The target is a DUF302 domain-containing protein from Halobacteria.

Target sequence: MPADSDSTFEEPFADIGARETYLETGHEDAVERVRAAFTDAGFGIPTEFAPSENIREHTGEELPPTRVVGIGNPHAGKIVAEQTSGDAATLFPCNVVVQQVGEETQRVYHVSLPKVLERVDLAPSDPESSEAWQEALDIAGSGVAEAFETLNASEVAAADAPAPADD

Starting binder: SKSENIRQIDFLIRRLDEAPDDPALAGQRNIYRFILVKLKESLENGTGLSEQDISVMLEYLAPIILAQQ

Predicted starting complex, target first:
Amino acid sequence: MPADSDSTFEEPFADIGARETYLETGHEDAVERVRAAFTDAGFGIPTEFAPSENIREHTGEELPPTRVVGIGNPHAGKIVAEQTSGDAATLFPCNVVVQQVGEETQRVYHVSLPKVLERVDLAPSDPESSEAWQEALDIAGSGVAEAFETLNASEVAAADAPAPADD
Amino acid sequence: SKSENIRQIDFLIRRLDEAPDDPALAGQRNIYRFILVKLKESLENGTGLSEQDISVMLEYLAPIILAQQ
């Protein structure tokens, strides 16, 4: 169903499989909730990154707190590694970015790099690799959707827990 | 804007090219570089992804690329 309801949660952007949601909480709590949502959806978290001082030094901008959570779906990664050259498996950690956009507001967003590669004609084109690619996309995409649904549900539940006049 | 996106793409490509060699990241960096080149071509040619989708993609890629040093 079309999903542009009255929430801050958005359907994926058209051609790049983008998802975003907003968590009304502190930065570290948002990162923990992202870790939990994605591990519950079947992802591992092999890596995490944070902005370095080098970003500030080279751009001249203070970055708000930002965390990149490197998630991987081992099932999707295995399919791609077995059915392609193996290089494409590096695209299946899916990175999720948690960015502070207010003192108590965190933006969580993700873009499907494999979908972007399709859009710019860099995805595998031979039949066997293309089939594996689509299967991995479906598995990882379903997991990402599930994780974002969990994050959205947590926000709705938190908003409904206080007094009847909840904002 | 188109000009700001092109400048950001060029900056990110330079950062990838200047990053210290790391065999564990080399494949990933090559793929990010190809994507950035394609996004720049799309902006210059007015084809492919919309300017908005490119801007969203750059907003996504920038912290990932810059954090990997």

All structures and outcomes here are computed predictions, with no experimental check.

## Step 1: I64Q

Problem: Binder I64, in helix 3, rests against target V68 and N95. What does the polar swap I64Q do?

Solution: It comes out level in the prediction, so the start remains the incumbent. Q64 trades target V68 for F49 and hydrogen-bonds to N95, perhaps offsetting the lost hydrophobic contact.

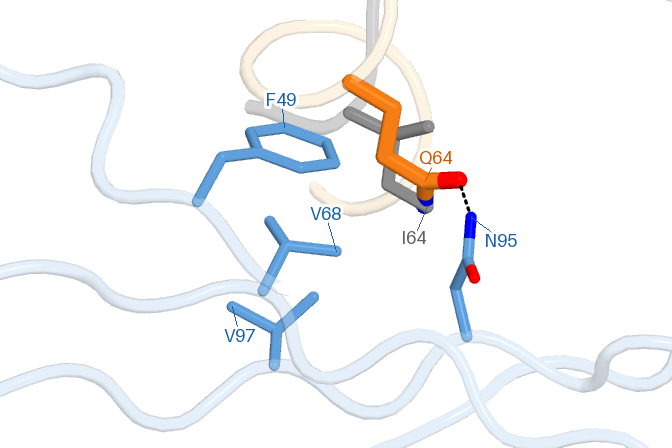
I64Q beside target F49, V68 and N95, with the old side chain gray, the new orange and the target blue. These views use one predicted model apiece and draw its polar contacts as dashes; only those that persist from model to model count as bonds in the text.

## Step 2: F11W and Q28A

Problem: Binder F11 (helix 1) contacts target H58, while Q28 (helix 2) grazes target T90. How do F11W and Q28A fare?

Solution: The pair ties by the score and is dropped. W11 finds no lasting contact and A28 stays marginal, suggesting neither original side chain is essential.

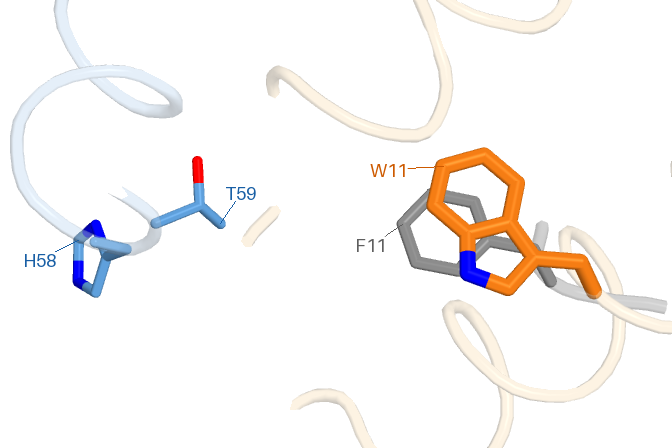
F11W near target H58 and T59.

## Step 3: G48A and D53P

Problem: The binder's loop residue G48 skims target R119, and D53 in helix 3 meets target I16. What follows from G48A and D53P?

Solution: Performance in silico is similar, so neither is kept. P53 lies against target F13, and binder Y60 loses its hydrogen bond to target V111, apparently at little cost.

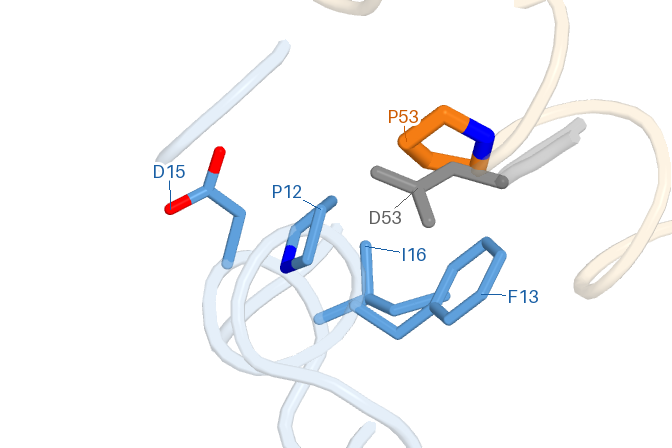
D53P with target F13, D15 and I16.

## Step 4: Y60F and L66E

Problem: In helix 3, binder Y60 nestles among target N95, V97, Y109, H110, V111 and L113, hydrogen-bonding to the N95 and V111 backbones. Binder L66 touches target I55. What about Y60F with L66E?

Solution: The prediction is a draw, and the incumbent stays. F60 keeps the packing without the hydrogen bonds, so the ring probably matters more than the hydroxyl. E66 still reaches target I55.

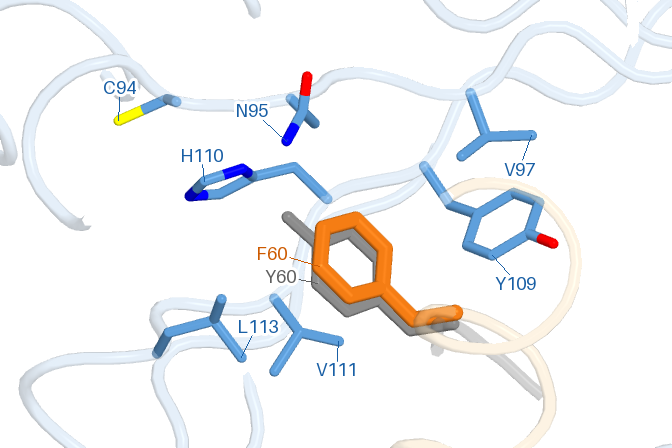
Y60F among target N95, V97, Y109 and L113.

## Step 5: G27S and Y60F

Problem: Binder G27 (helix 2) brushes target T90, and Y60 fills its pocket. What happens when G27S accompanies Y60F?

Solution: This pair also matches the incumbent by the score and is set aside. S27 grazes target D87, while F60 holds target N95, V97, Y109 and V111, which appears sufficient.

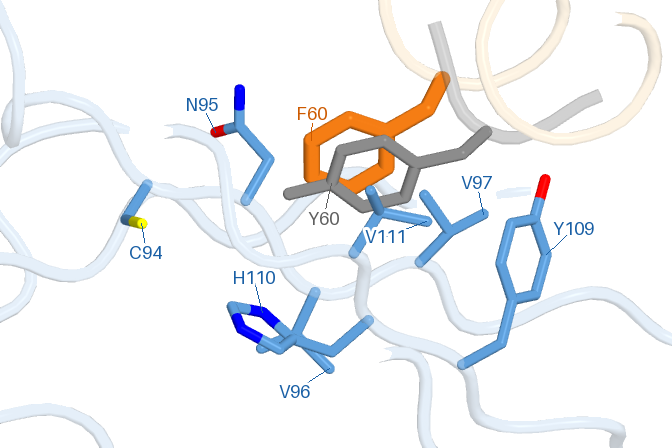
Y60F beside target N95, Y109 and V111.

## Step 6: G27T and P63F

Problem: Binder G27 lies near target T90, and P63 (helix 3) sits against target V97. How do G27T and P63F compare?

Solution: They underperform in silico. The binder cannot be placed reliably, so contacts offer no explanation. Either larger side chain might crowd the interface.

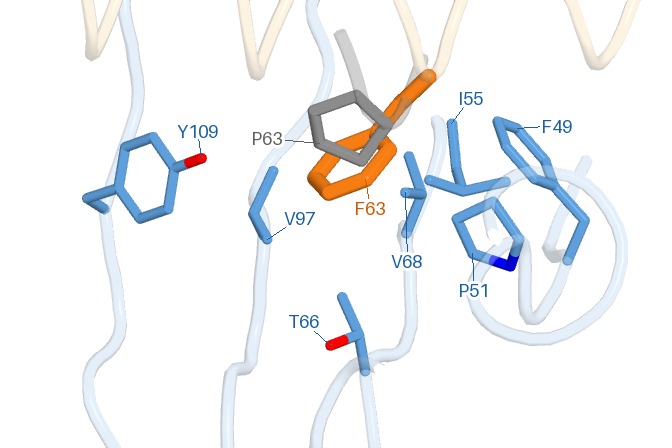
P63F with target F49, V68 and V97.

## Step 7: F34W and D53E

Problem: Binder F34 (helix 2) just reaches target L122, and D53 contacts target I16. What do F34W and D53E bring?

Solution: The pair comes out ahead in the prediction and becomes the incumbent. W34 remains peripheral, while E53 meets target F13 and forms a salt bridge with R119. Binder I35 and Q52 pick up target V116 and F13, respectively. Glutamate's longer reach plausibly helps, though neither swap is tested alone.

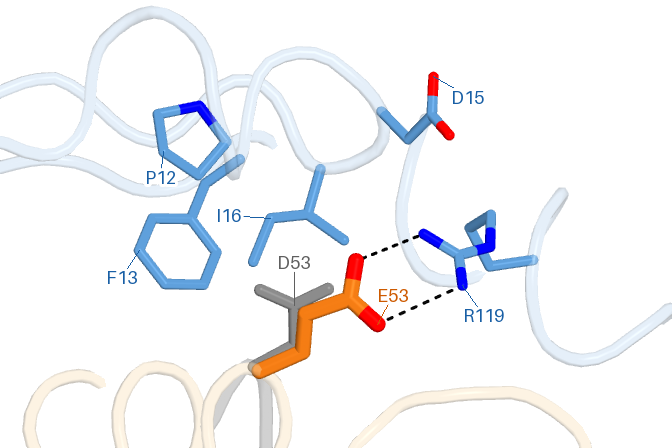
D53E near target F13, I16 and R119.

## Step 8: Q28Y and Y60N

Problem: Binder Q28 now leans on target T90, and Y60 occupies the pocket around target V97. What results from Q28Y and Y60N?

Solution: The variant is inferior by the score. The binder shifts, with Y28 against target T47 and N95, and N60 touching target F13 and hydrogen-bonding to R107 and Y109. These contacts probably cannot replace a buried ring.

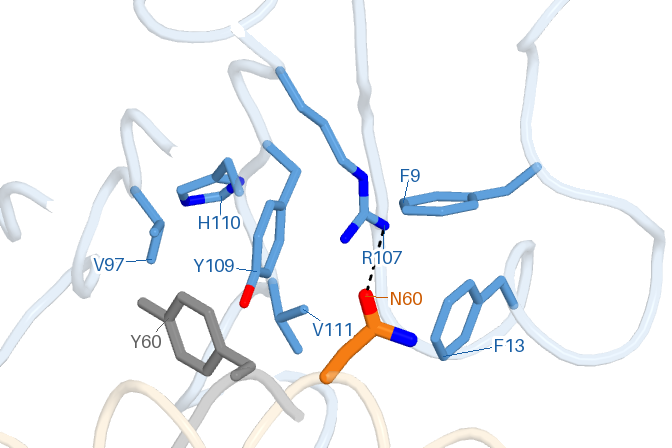
Y60N with target F13, R107 and Y109.

## Step 9: W34K

Problem: Binder W34 makes only glancing contact with target L122. Does W34K change anything?

Solution: It outperforms the incumbent in silico and is carried forward. K34 is equally peripheral, while binder E59 gains packing against target Y109 and binder M57 loses target V111. The contacts explain little; lysine may simply suit an exposed edge better than tryptophan.

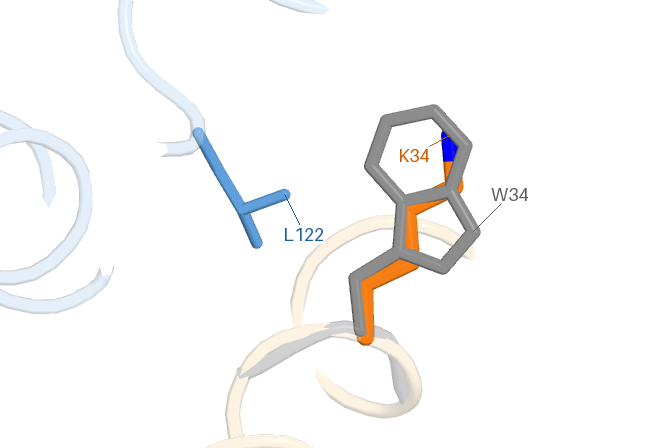
W34K beside target L122.

## Step 10: K38W and L66W

Problem: Binder K38 (helix 2) lies across target V120 and L122, and L66 meets target I55. How do K38W and L66W do?

Solution: They come out behind in the prediction. W66 adds target H58 and a backbone hydrogen bond to N54, but W38 loses target L122, and binder E59 stops packing against target Y109. Either bulky ring could be responsible.

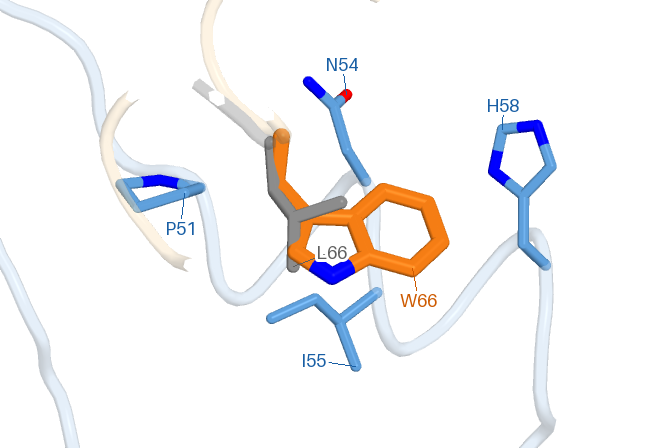
L66W near target N54, I55 and H58.

## Step 11: I31R and A67P

Problem: Binder I31 (helix 2) contacts target D87, L91 and L117, while A67 (helix 3) fits against target F49, P51 and V68. What about I31R with A67P?

Solution: By the score, the pair is inferior. R31 hydrogen-bonds to target T90 but loses D87 and L117, and P67 merely skims target P51. Lost hydrophobic packing is a likely cause, and proline may also distort the helix.

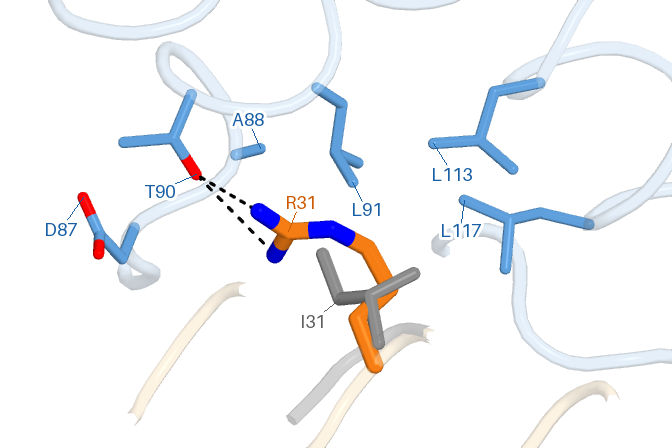
I31R among target T90, L91 and L117.

## Step 12: Q52M and Y60V

Problem: Binder Q52 (helix 3) touches target F13, and Y60 spans its pocket. Where do Q52M and Y60V land?

Solution: The design underperforms in silico. M52 retains target F13, but V60 reaches only target Y109 and V111, and binder P63 and I64 also lose contacts. Valine seems too short to stand in for a ring.

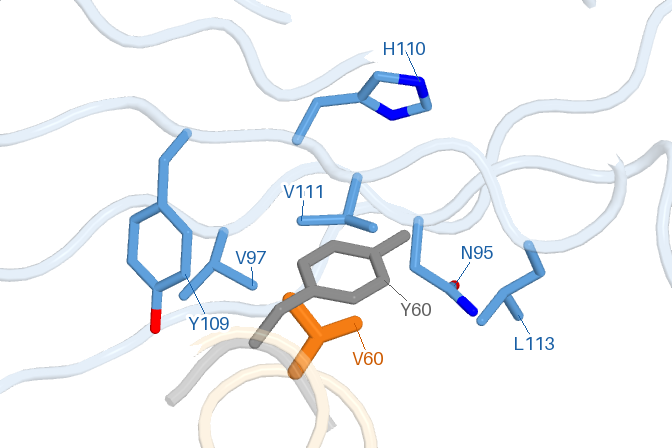
Y60V with target V97, Y109 and V111.

## Step 13: N30S and K34Q

Problem: In helix 2, binder N30 and K34 brush target D87 and L122, respectively. What do N30S and K34Q change?

Solution: They finish even in the prediction and are not kept. S30 has no stable partner and Q34 stays marginal, consistent with a tolerant rim.

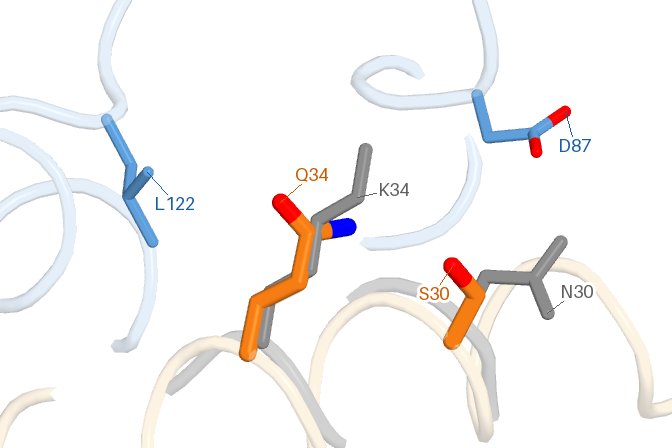
K34Q and N30S near target L122 and D87.

## Step 14: E53W and M57L

Problem: Binder E53 touches target F13 and pairs with R119, close to the like-charged D15. Binder M57 (helix 3) contacts target I16 and V116. How do E53W and M57L perform?

Solution: They tie in silico, leaving the incumbent in place. W53 covers target P12, I16 and R119, and L57 keeps target V116. New packing and less repulsion may balance the lost salt bridge.

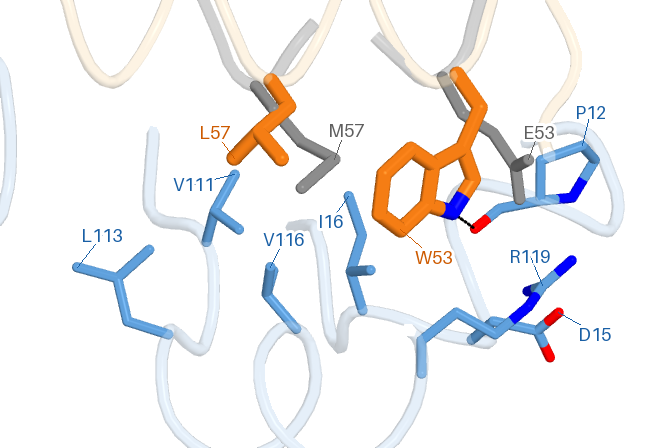
E53W and M57L with target P12, I16, V116 and R119.

## Step 15: R15V and M57V

Problem: Binder R15 (helix 1) grazes target N54 and H58, while M57 presses on target I16 and V116. What comes of R15V and M57V?

Solution: The pair is far superior by the score and becomes the incumbent. Both valines touch the target only lightly; binder V56 gains target I16, while binder I35 loses target V116. A smaller residue at 57 might let helix 3 settle, but the contacts do not explain so large a gain, and neither swap can take sole credit.

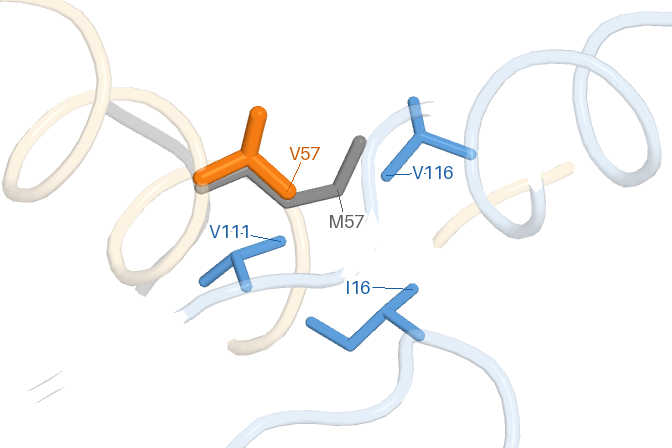
M57V beside target I16, V111 and V116.

## Step 16: K34I and L49D

Problem: Binder K34 skims target L122, and loop residue L49 rests on target R119. What is the effect of K34I and L49D?

Solution: The variant comes out far behind in the prediction, although I34 packs against target L122 and D49 forms a salt bridge with target R119. Stripping water from aspartate may cost more than the bridge returns, or position 34 may prefer a polar residue.

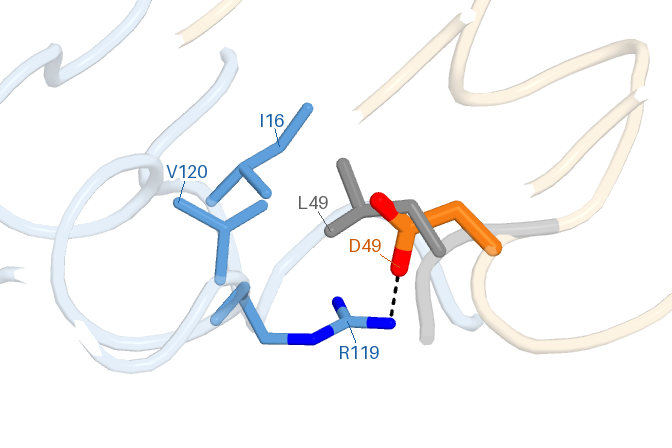
L49D near target I16, R119 and V120.

## Step 17: K38R and I64G

Problem: Binder K38 contacts target V120 and L122, and I64 meets target V68, N95 and V97. How do K38R and I64G fare?

Solution: They are on par by the score, so the incumbent stays. R38 adds a hydrogen bond to the backbone of target V120, while G64 gives up nearly all contact. The effects may cancel, or position 64 may be forgiving.

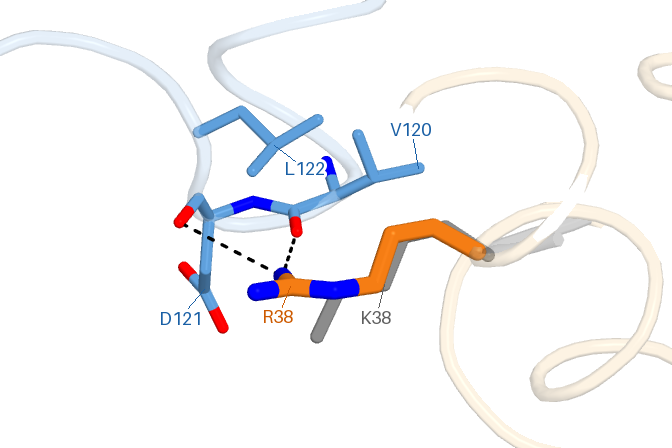
K38R with target V120, D121 and L122.

## Step 18: V56A and Q68M

Problem: In helix 3, binder V56 touches target F9, F13 and I16, and Q68 touches target F49. What happens with V56A and Q68M?

Solution: The pair draws level in silico and is not adopted. A56 keeps only target F13, and M68 has no lasting partner. Binder E53 picks up target I16, perhaps compensating.

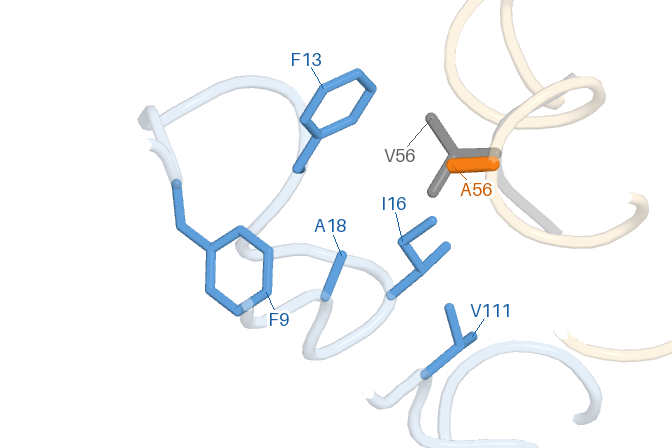
V56A among target F9, F13 and I16.

## What the target wants

The best design, from step 15, carries R15V, F34K, D53E and M57V. It far outperforms the start in silico, with a confidently predicted interface.

Final binder: SKSENIRQIDFLIRVLDEAPDDPALAGQRNIYRKILVKLKESLENGTGLSEQEISVVLEYLAPIILAQQ

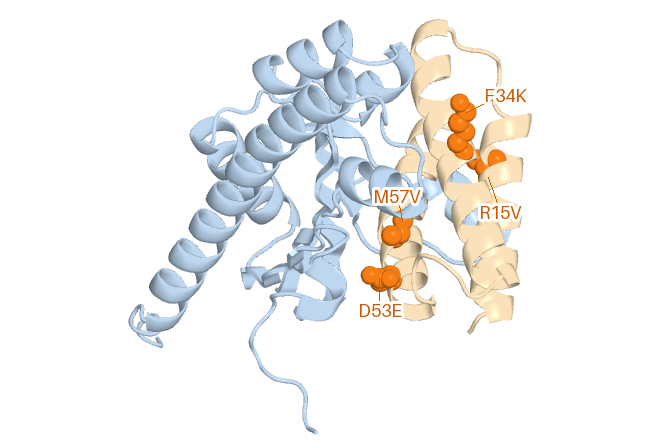
The final complex, with the target pale blue, the binder pale orange and side chains that differ from the start as orange spheres.

The predictions favor an aromatic ring at binder position 60, tyrosine or phenylalanine, in the pocket lined by target N95, V97, Y109 and V111. Further along helix 3, compact P63 and A67 fit against the target. Helix 2 supplies hydrophobic I31, Y32 and I35 to target L91, L113 and L117, with lysine or arginine at 38 lying across target V120 and L122.

Near target R119, the favored binder combines leucine at 49 with a far-reaching residue at 53, either glutamate or tryptophan. It also has a polar residue at 34 and valines together at 15 and 57. Binder positions 11, 56, 64 and 68 appear tolerant.

The predictions argue against losing the ring at 60. Other warnings rest on single pairs, where either swap may be at fault: L49D with K34I above all, then I31R with A67P, G27T with P63F, and K38W with L66W. An added hydrogen bond or salt bridge does not by itself promise stronger predicted binding.